User: The target is AnfU, a NifU C-terminal domain-containing protein from the Azotobacter group: MNTQPDLERSAAKPLTEEQRSSIITETIERLRPGLQADGGDMEIVSIDGYKVRLRLKGMCAGCTASGETLGGIRRQLMLALGENEPILVLPELPPL
The starting binder is a nanobody: EVQLVESGGGLVQAGGSLRLSCVASGISIKGRRMAWYRQPPGNERDWVATIVLSLIDYADSVKGRFTVSRDNAKNTLYLQMNSLEPEDTATYYCWDSLNLIWGQGTLVTVSS

Folding the sequences together gives this model.
């Protein structure tokens, strides 16, 4: 008698690195218009595993508001990537 | 309180078409990674397709025949199945990656 195993709640097909990078890039691009309307912008500096480094520009750069902006961006990435895809959003330090 | 309800299954002849719906409640599907799976009788659940933002990916066995889409206003995910074959017979499930929940499934039977 064969008992068919059920899928675990987290047993969905994993994202490939290319798919993950594409989702991160598209999410960032969809968020840029909101920043631009407030006189800011952002760009991806790097995607390295679960870490995404962003450079915030213009009115969004440097100050207490940057942390809230990065937190909001991380939340949107979590919605697109899903529960079992770790993500960390880091600011890129300005050049010396 | 988060629920996914699949519908649109039924009996169809080989070569026919069917559109499945997955209505979500308690969550918004906008911008969220979602997927279709199917479980053939007596077999394990197989991945069919994934959709997130502009990314849509399909299992090789359904590429060119199945199309995933969503209607954010209706909070509904769709699976358009064309050129159906008896091997497509299965219970089809909708899945949400953030809450890790499944729908109850909708049965598709393809007769030869």
How does it sit?

Expert: Every structure and binding outcome here is computed, not measured. In CDR2, binder Val52, Leu53 and Leu55 gather around Ile23 on a target helix. Binder Ser54 hydrogen-bonds to target Glu26, and binder Asp57 forms a salt bridge with target Lys13. CDR1's Arg33 reaches target Leu15 and Leu81, CDR3 lies along the target's Gly82–Glu83 loop, and the framework meets the target's N-terminal stretch.

User: Does S28T + L98E strengthen or weaken the complex?

Expert: It greatly weakens the predicted complex. Binder Ser28 has no steady contact, while Leu98 rests on target Gly82. A glutamate there might repel target Glu83, but the variant has no reliable pose. The starting design remains the parent, the best so far.

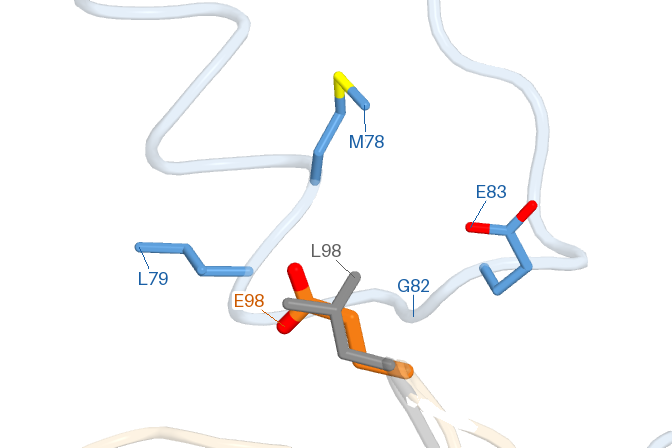
L98E is overlaid on the parent's pose near target Gly82 and Glu83, with the old side chain gray, the new orange and target residues blue. Each close-up shows one of several predicted models, with close polar atoms joined by dashes; the text goes by what most predictions agree on, which may be fewer bonds.

User: Does R32L + L53N make the binder less effective?

Expert: Yes, less effective in the prediction, with no dependable placement. Binder Arg32 only grazes target Leu79, but binder Leu53 nestles against target Ile23, Glu26, Thr27 and Arg30. Polar asparagine probably suits their hydrocarbon portions poorly.

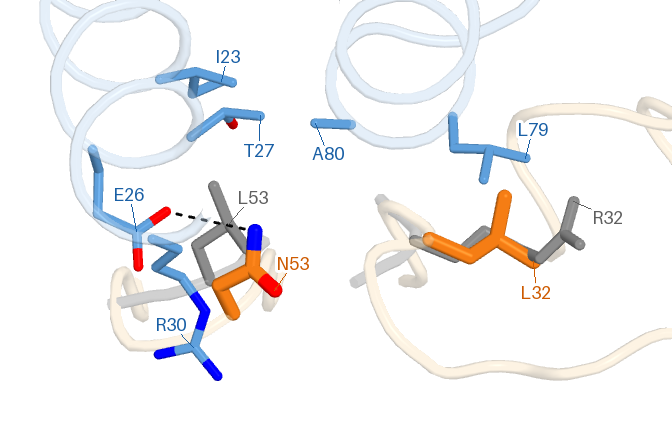
R32L + L53N is shown with target Ile23, Glu26 and Leu79.

User: Can you tell me whether V52F + L53F makes a weaker binder?

Expert: Yes, a far weaker one, as modelled. Binder Val52 fits against target Ile23 and Ala80, right beside binder Leu53. Two rings may crowd that space, though their new contacts are unresolved.

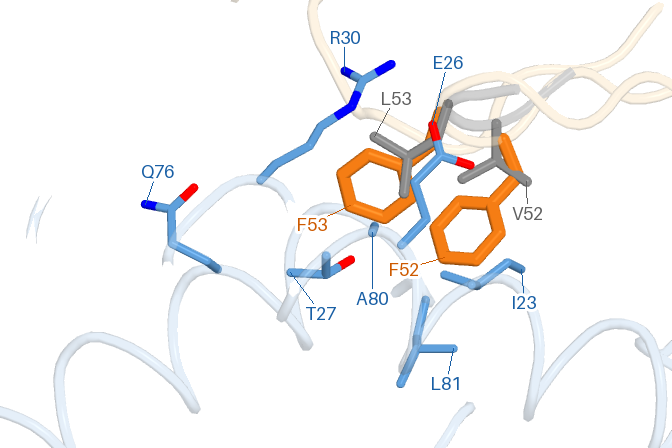
V52F + L53F is overlaid on the parent's pose near target Ile23 and Ala80.

User: Does R32F + L53K strengthen binding?

Expert: No, predicted binding gets much weaker, and the pose is uncertain. Lysine could in principle pair with target Glu26, but losing leucine's nonpolar fit against target Ile23 may matter more. The phenylalanine's share is unknown.

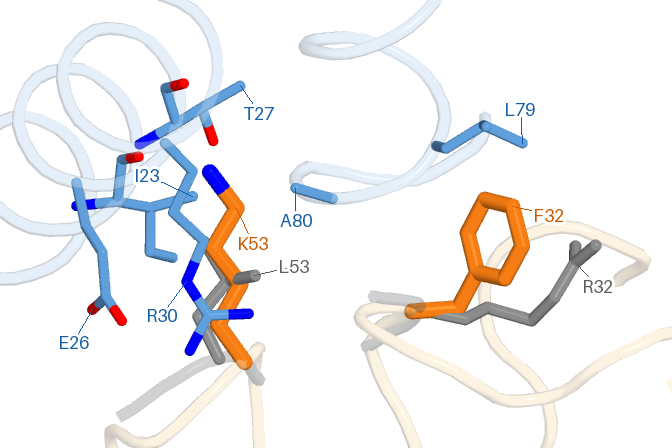
R32F + L53K is overlaid on the parent's pose near target Ile23, Glu26 and Leu79.

User: Is L53R + L98K expected to enhance or reduce affinity?

Expert: It is expected to reduce it sharply. Two binder leucines that touch the target become charged, and no clear pose emerges. Arginine may also be unwelcome beside target Arg30.

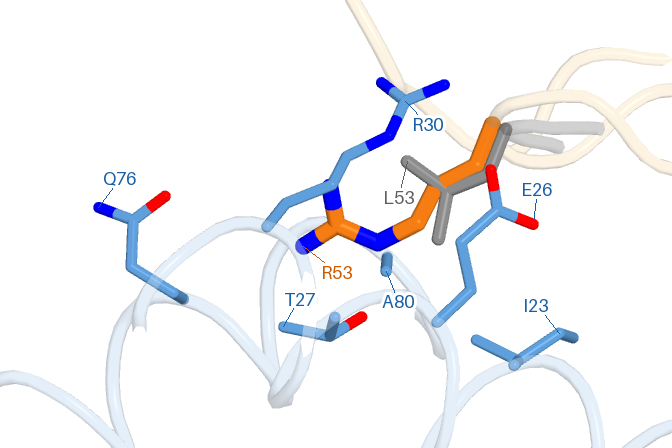
L53R is overlaid on the parent's pose near target Glu26 and Arg30.

User: Does G31K + L53I + L55F strengthen or weaken the complex?

Expert: It weakens the modelled complex severely, leaving no trustworthy pose. Binder Gly31 brushes target Leu79 and Ala80, and binder Leu55 lies against target Gln19 and Ile23. Both CDR2 replacements stay hydrophobic, so shape may matter, although the lysine could also be responsible.

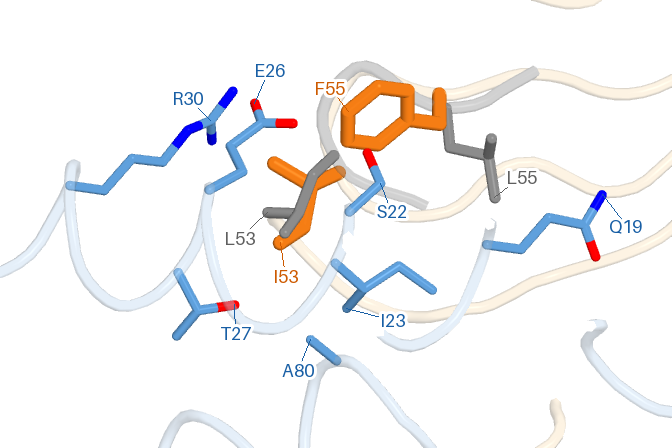
L53I + L55F is overlaid on the parent's pose near target Gln19, Ile23 and Glu26.

User: Does D57G + L100I + I101V render the binder less effective?

Expert: Yes, it is predicted to be less effective, with uncertain placement. Glycine cannot keep Asp57's salt bridge to target Lys13 or side-chain hydrogen bonding, which in the parent involves target Gln19. That is a plausible cost, though binder Leu100 also touches target Glu83. Binder Ile101 has no steady partner.

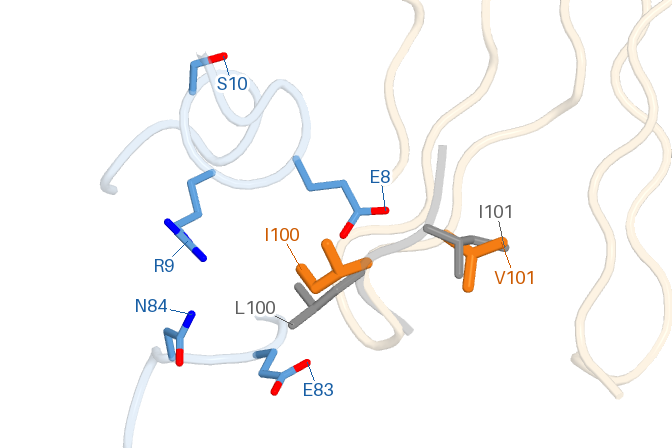
L100I + I101V is shown with target Ser10, Glu83 and Asn84.

User: I wonder whether L55F + L100A makes a weaker binder.

Expert: Yes, much weaker by prediction, and without a settled pose. Phenylalanine may be too bulky beside target Gln19 and Ile23, while alanine offers target Glu83 less surface than leucine.

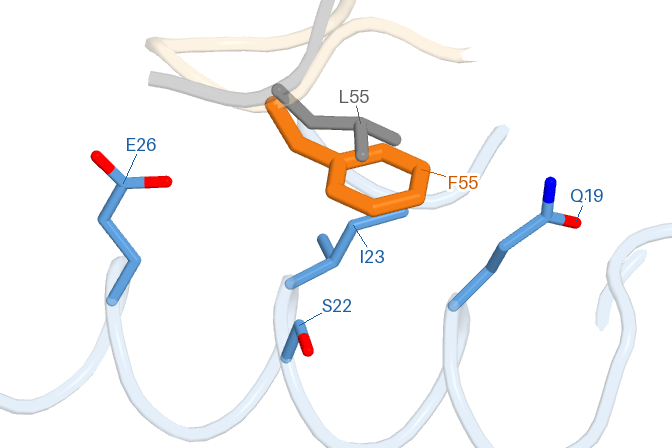
L55F is shown with target Gln19 and Ile23.

User: Does G31W + L53M + N99K strengthen binding?

Expert: Yes, it strengthens predicted binding, and this variant becomes the parent. Binder Trp31 now leans on target Arg30, while binder Met53 keeps target Ile23 and Glu26 but loses Thr27 and Arg30. Binder position 99 has no steady contact either way. An aromatic ring against arginine is often favorable and may explain the gain, but no edit is isolated.

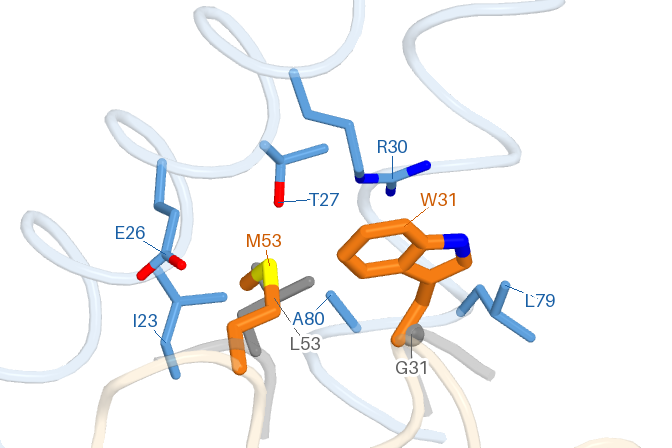
G31W + L53M is shown with target Ile23, Glu26 and Arg30.

User: Is W31N + L55I expected to enhance or reduce affinity?

Expert: A large reduction is expected, with no reliable pose. Asparagine removes the ring lying on target Arg30, and isoleucine, branching closer to the backbone, may fit target Gln19 less well than leucine.

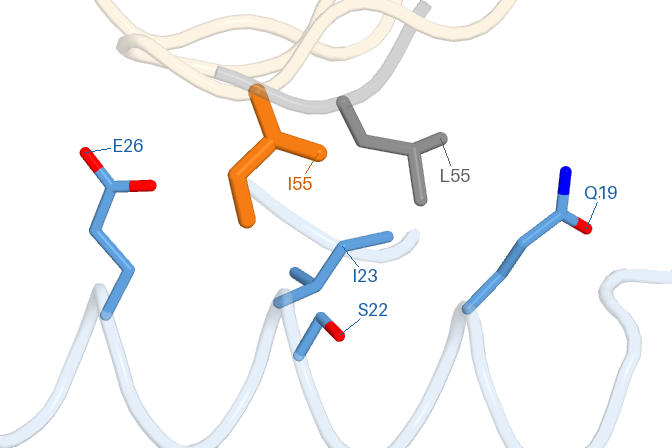
L55I is shown with target Gln19 and Ile23.

User: Does S54T + D57I strengthen or weaken the complex?

Expert: It greatly weakens the computed complex, whose arrangement becomes unclear. Binder Ser54 hydrogen-bonds to target Glu26 through both backbone and side chain, which threonine's extra methyl might disturb. Isoleucine cannot replace Asp57's hydrogen bond to target Gln19.

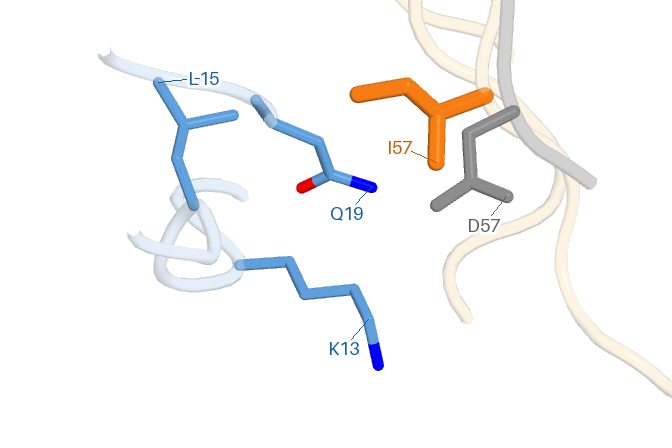
D57I is shown with target Lys13, Leu15 and Gln19.

User: Does M53L + S97A make the binder less effective?

Expert: No, more effective in the prediction, and both edits carry forward. Restored binder Leu53 touches target Ile23 and Glu26, as methionine does. Binder Ala97 keeps serine's backbone hydrogen bond with target Glu83, which needs no hydroxyl. These unchanged contacts don't explain the gain.

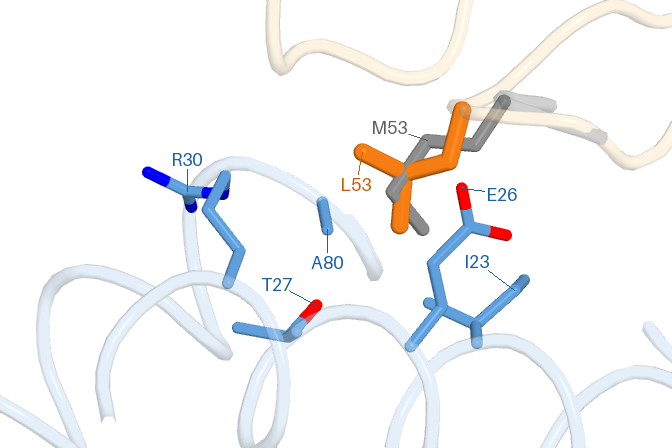
M53L is shown with target Ile23, Glu26 and Thr27.

User: Could you tell me if L98F + K99D makes a weaker binder?

Expert: Not weaker; it is predicted to be stronger, and becomes the parent. At binder position 98, leucine touches target Leu79 and Gly82, whereas phenylalanine meets Met78 and Leu79, a hydrophobic patch that plausibly suits a ring. Binder Arg32 also settles against target Leu79, while binder Tyr37 loses target Ala12. Binder Asp99 has no steady contact, though the charge reversal could contribute.

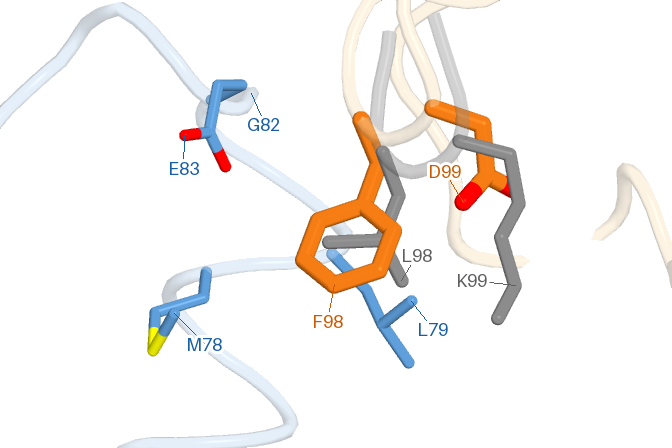
L98F + K99D is shown with target Met78, Leu79 and Gly82.

User: Does R33L + S54G strengthen binding?

Expert: No, modelled binding gets far weaker, with no convincing pose. Binder Arg33 rests on target Leu15 and hydrogen-bonds to the target backbone at Leu79 and Leu81. Leucine lacks arginine's polar tip, and glycine removes the hydroxyl that engages target Glu26. Either loss could be costly.

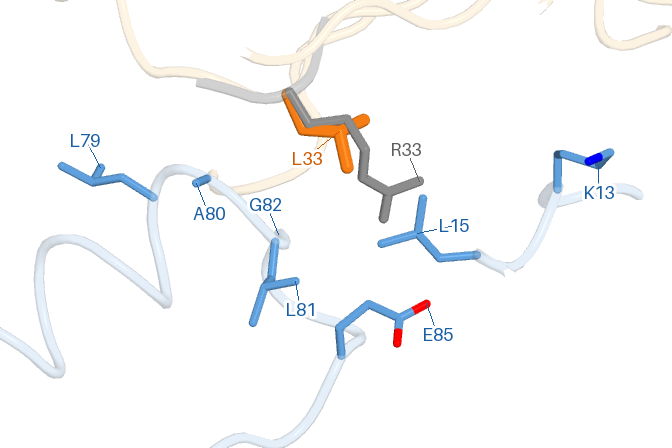
R33L is overlaid on the parent's pose near target Leu15, Leu79 and Leu81.

User: Is V52I + L53N expected to enhance or reduce affinity?

Expert: It is expected to reduce it greatly. Binder Ile52 keeps target Ile23 and Ala80 and adds Leu15, but binder Asn53 trades leucine's packing on target Ile23, Glu26 and Thr27 for a hydrogen bond to Thr27. Binder Tyr37 also loses its hydrogen bond to target Lys13. New contacts, including binder Trp102 on target Ser10, apparently fail to compensate.

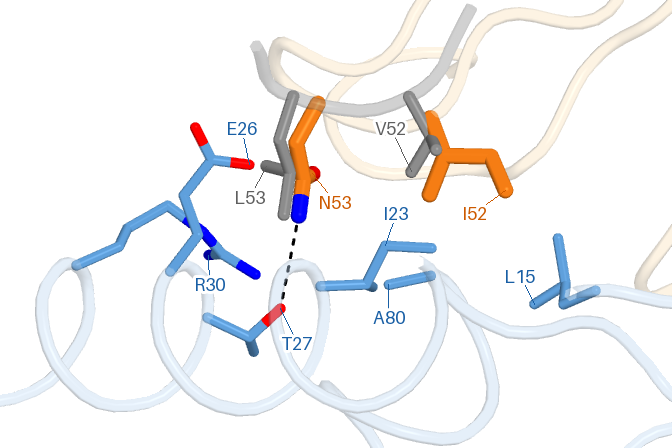
V52I + L53N is shown with target Leu15, Ile23 and Thr27.

User: Does L53G + L100Y strengthen or weaken the complex?

Expert: It weakens the predicted complex by a wide margin. Binder Gly53 merely grazes target Glu26, and binder Tyr100 skims target Ser10, Ala12, Glu83 and Asn84 instead of resting on Glu83. Binder Leu55 shifts from target Gln19 toward Ser22 and Glu26. Lost close packing is the likely cause.

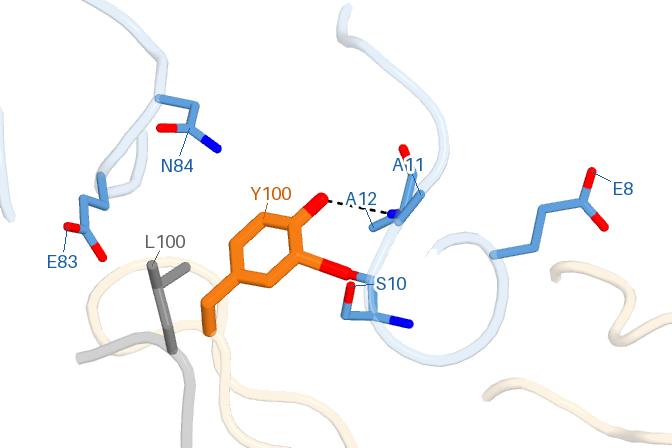
L100Y is shown with target Ser10, Ala12, Glu83 and Asn84.

User: Which design is best overall, and what does this target want?

Expert: The best carries G31W + S97A + L98F + N99D relative to the start and is predicted to bind far better, with a confidently modelled interface: EVQLVESGGGLVQAGGSLRLSCVASGISIKWRRMAWYRQPPGNERDWVATIVLSLIDYADSVKGRFTVSRDNAKNTLYLQMNSLEPEDTATYYCWDAFDLIWGQGTLVTVSS

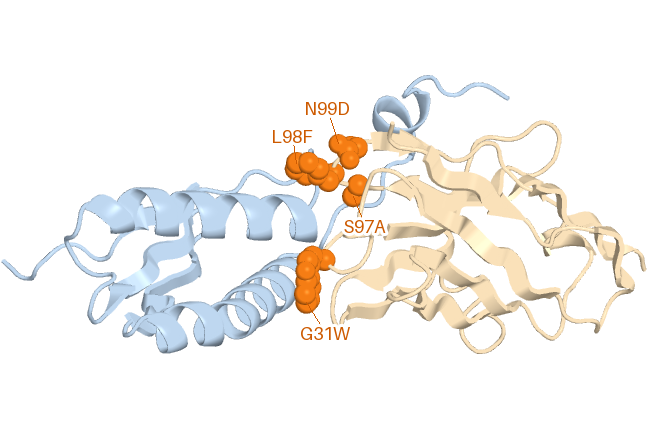
The whole complex shows the target in pale blue and the binder in pale orange, with side chains differing from the start as orange spheres.

The predictions favor aliphatic side chains at binder Val52, Leu53 and Leu55 around target Ile23, flanked by polar anchors: binder Ser54 for target Glu26, binder Asp57 for target Lys13 and Gln19, and binder Arg33 for the target backbone at Leu79 and Leu81. They also favor aromatics, with binder Trp31 on target Arg30, binder Phe98 on target Met78 and Leu79, and framework Tyr37 and Trp47 at target Lys13. At target Glu83, a small binder Ala97 suffices for the backbone bond, while binder Leu100 supplies packing.

They disfavor variants that put charge at binder positions 53 or 98, asparagine or glycine at 53, or rings at 52, 53 or 55, as well as those removing the polar anchors. Because every variant combines edits, each single-position preference remains an inference.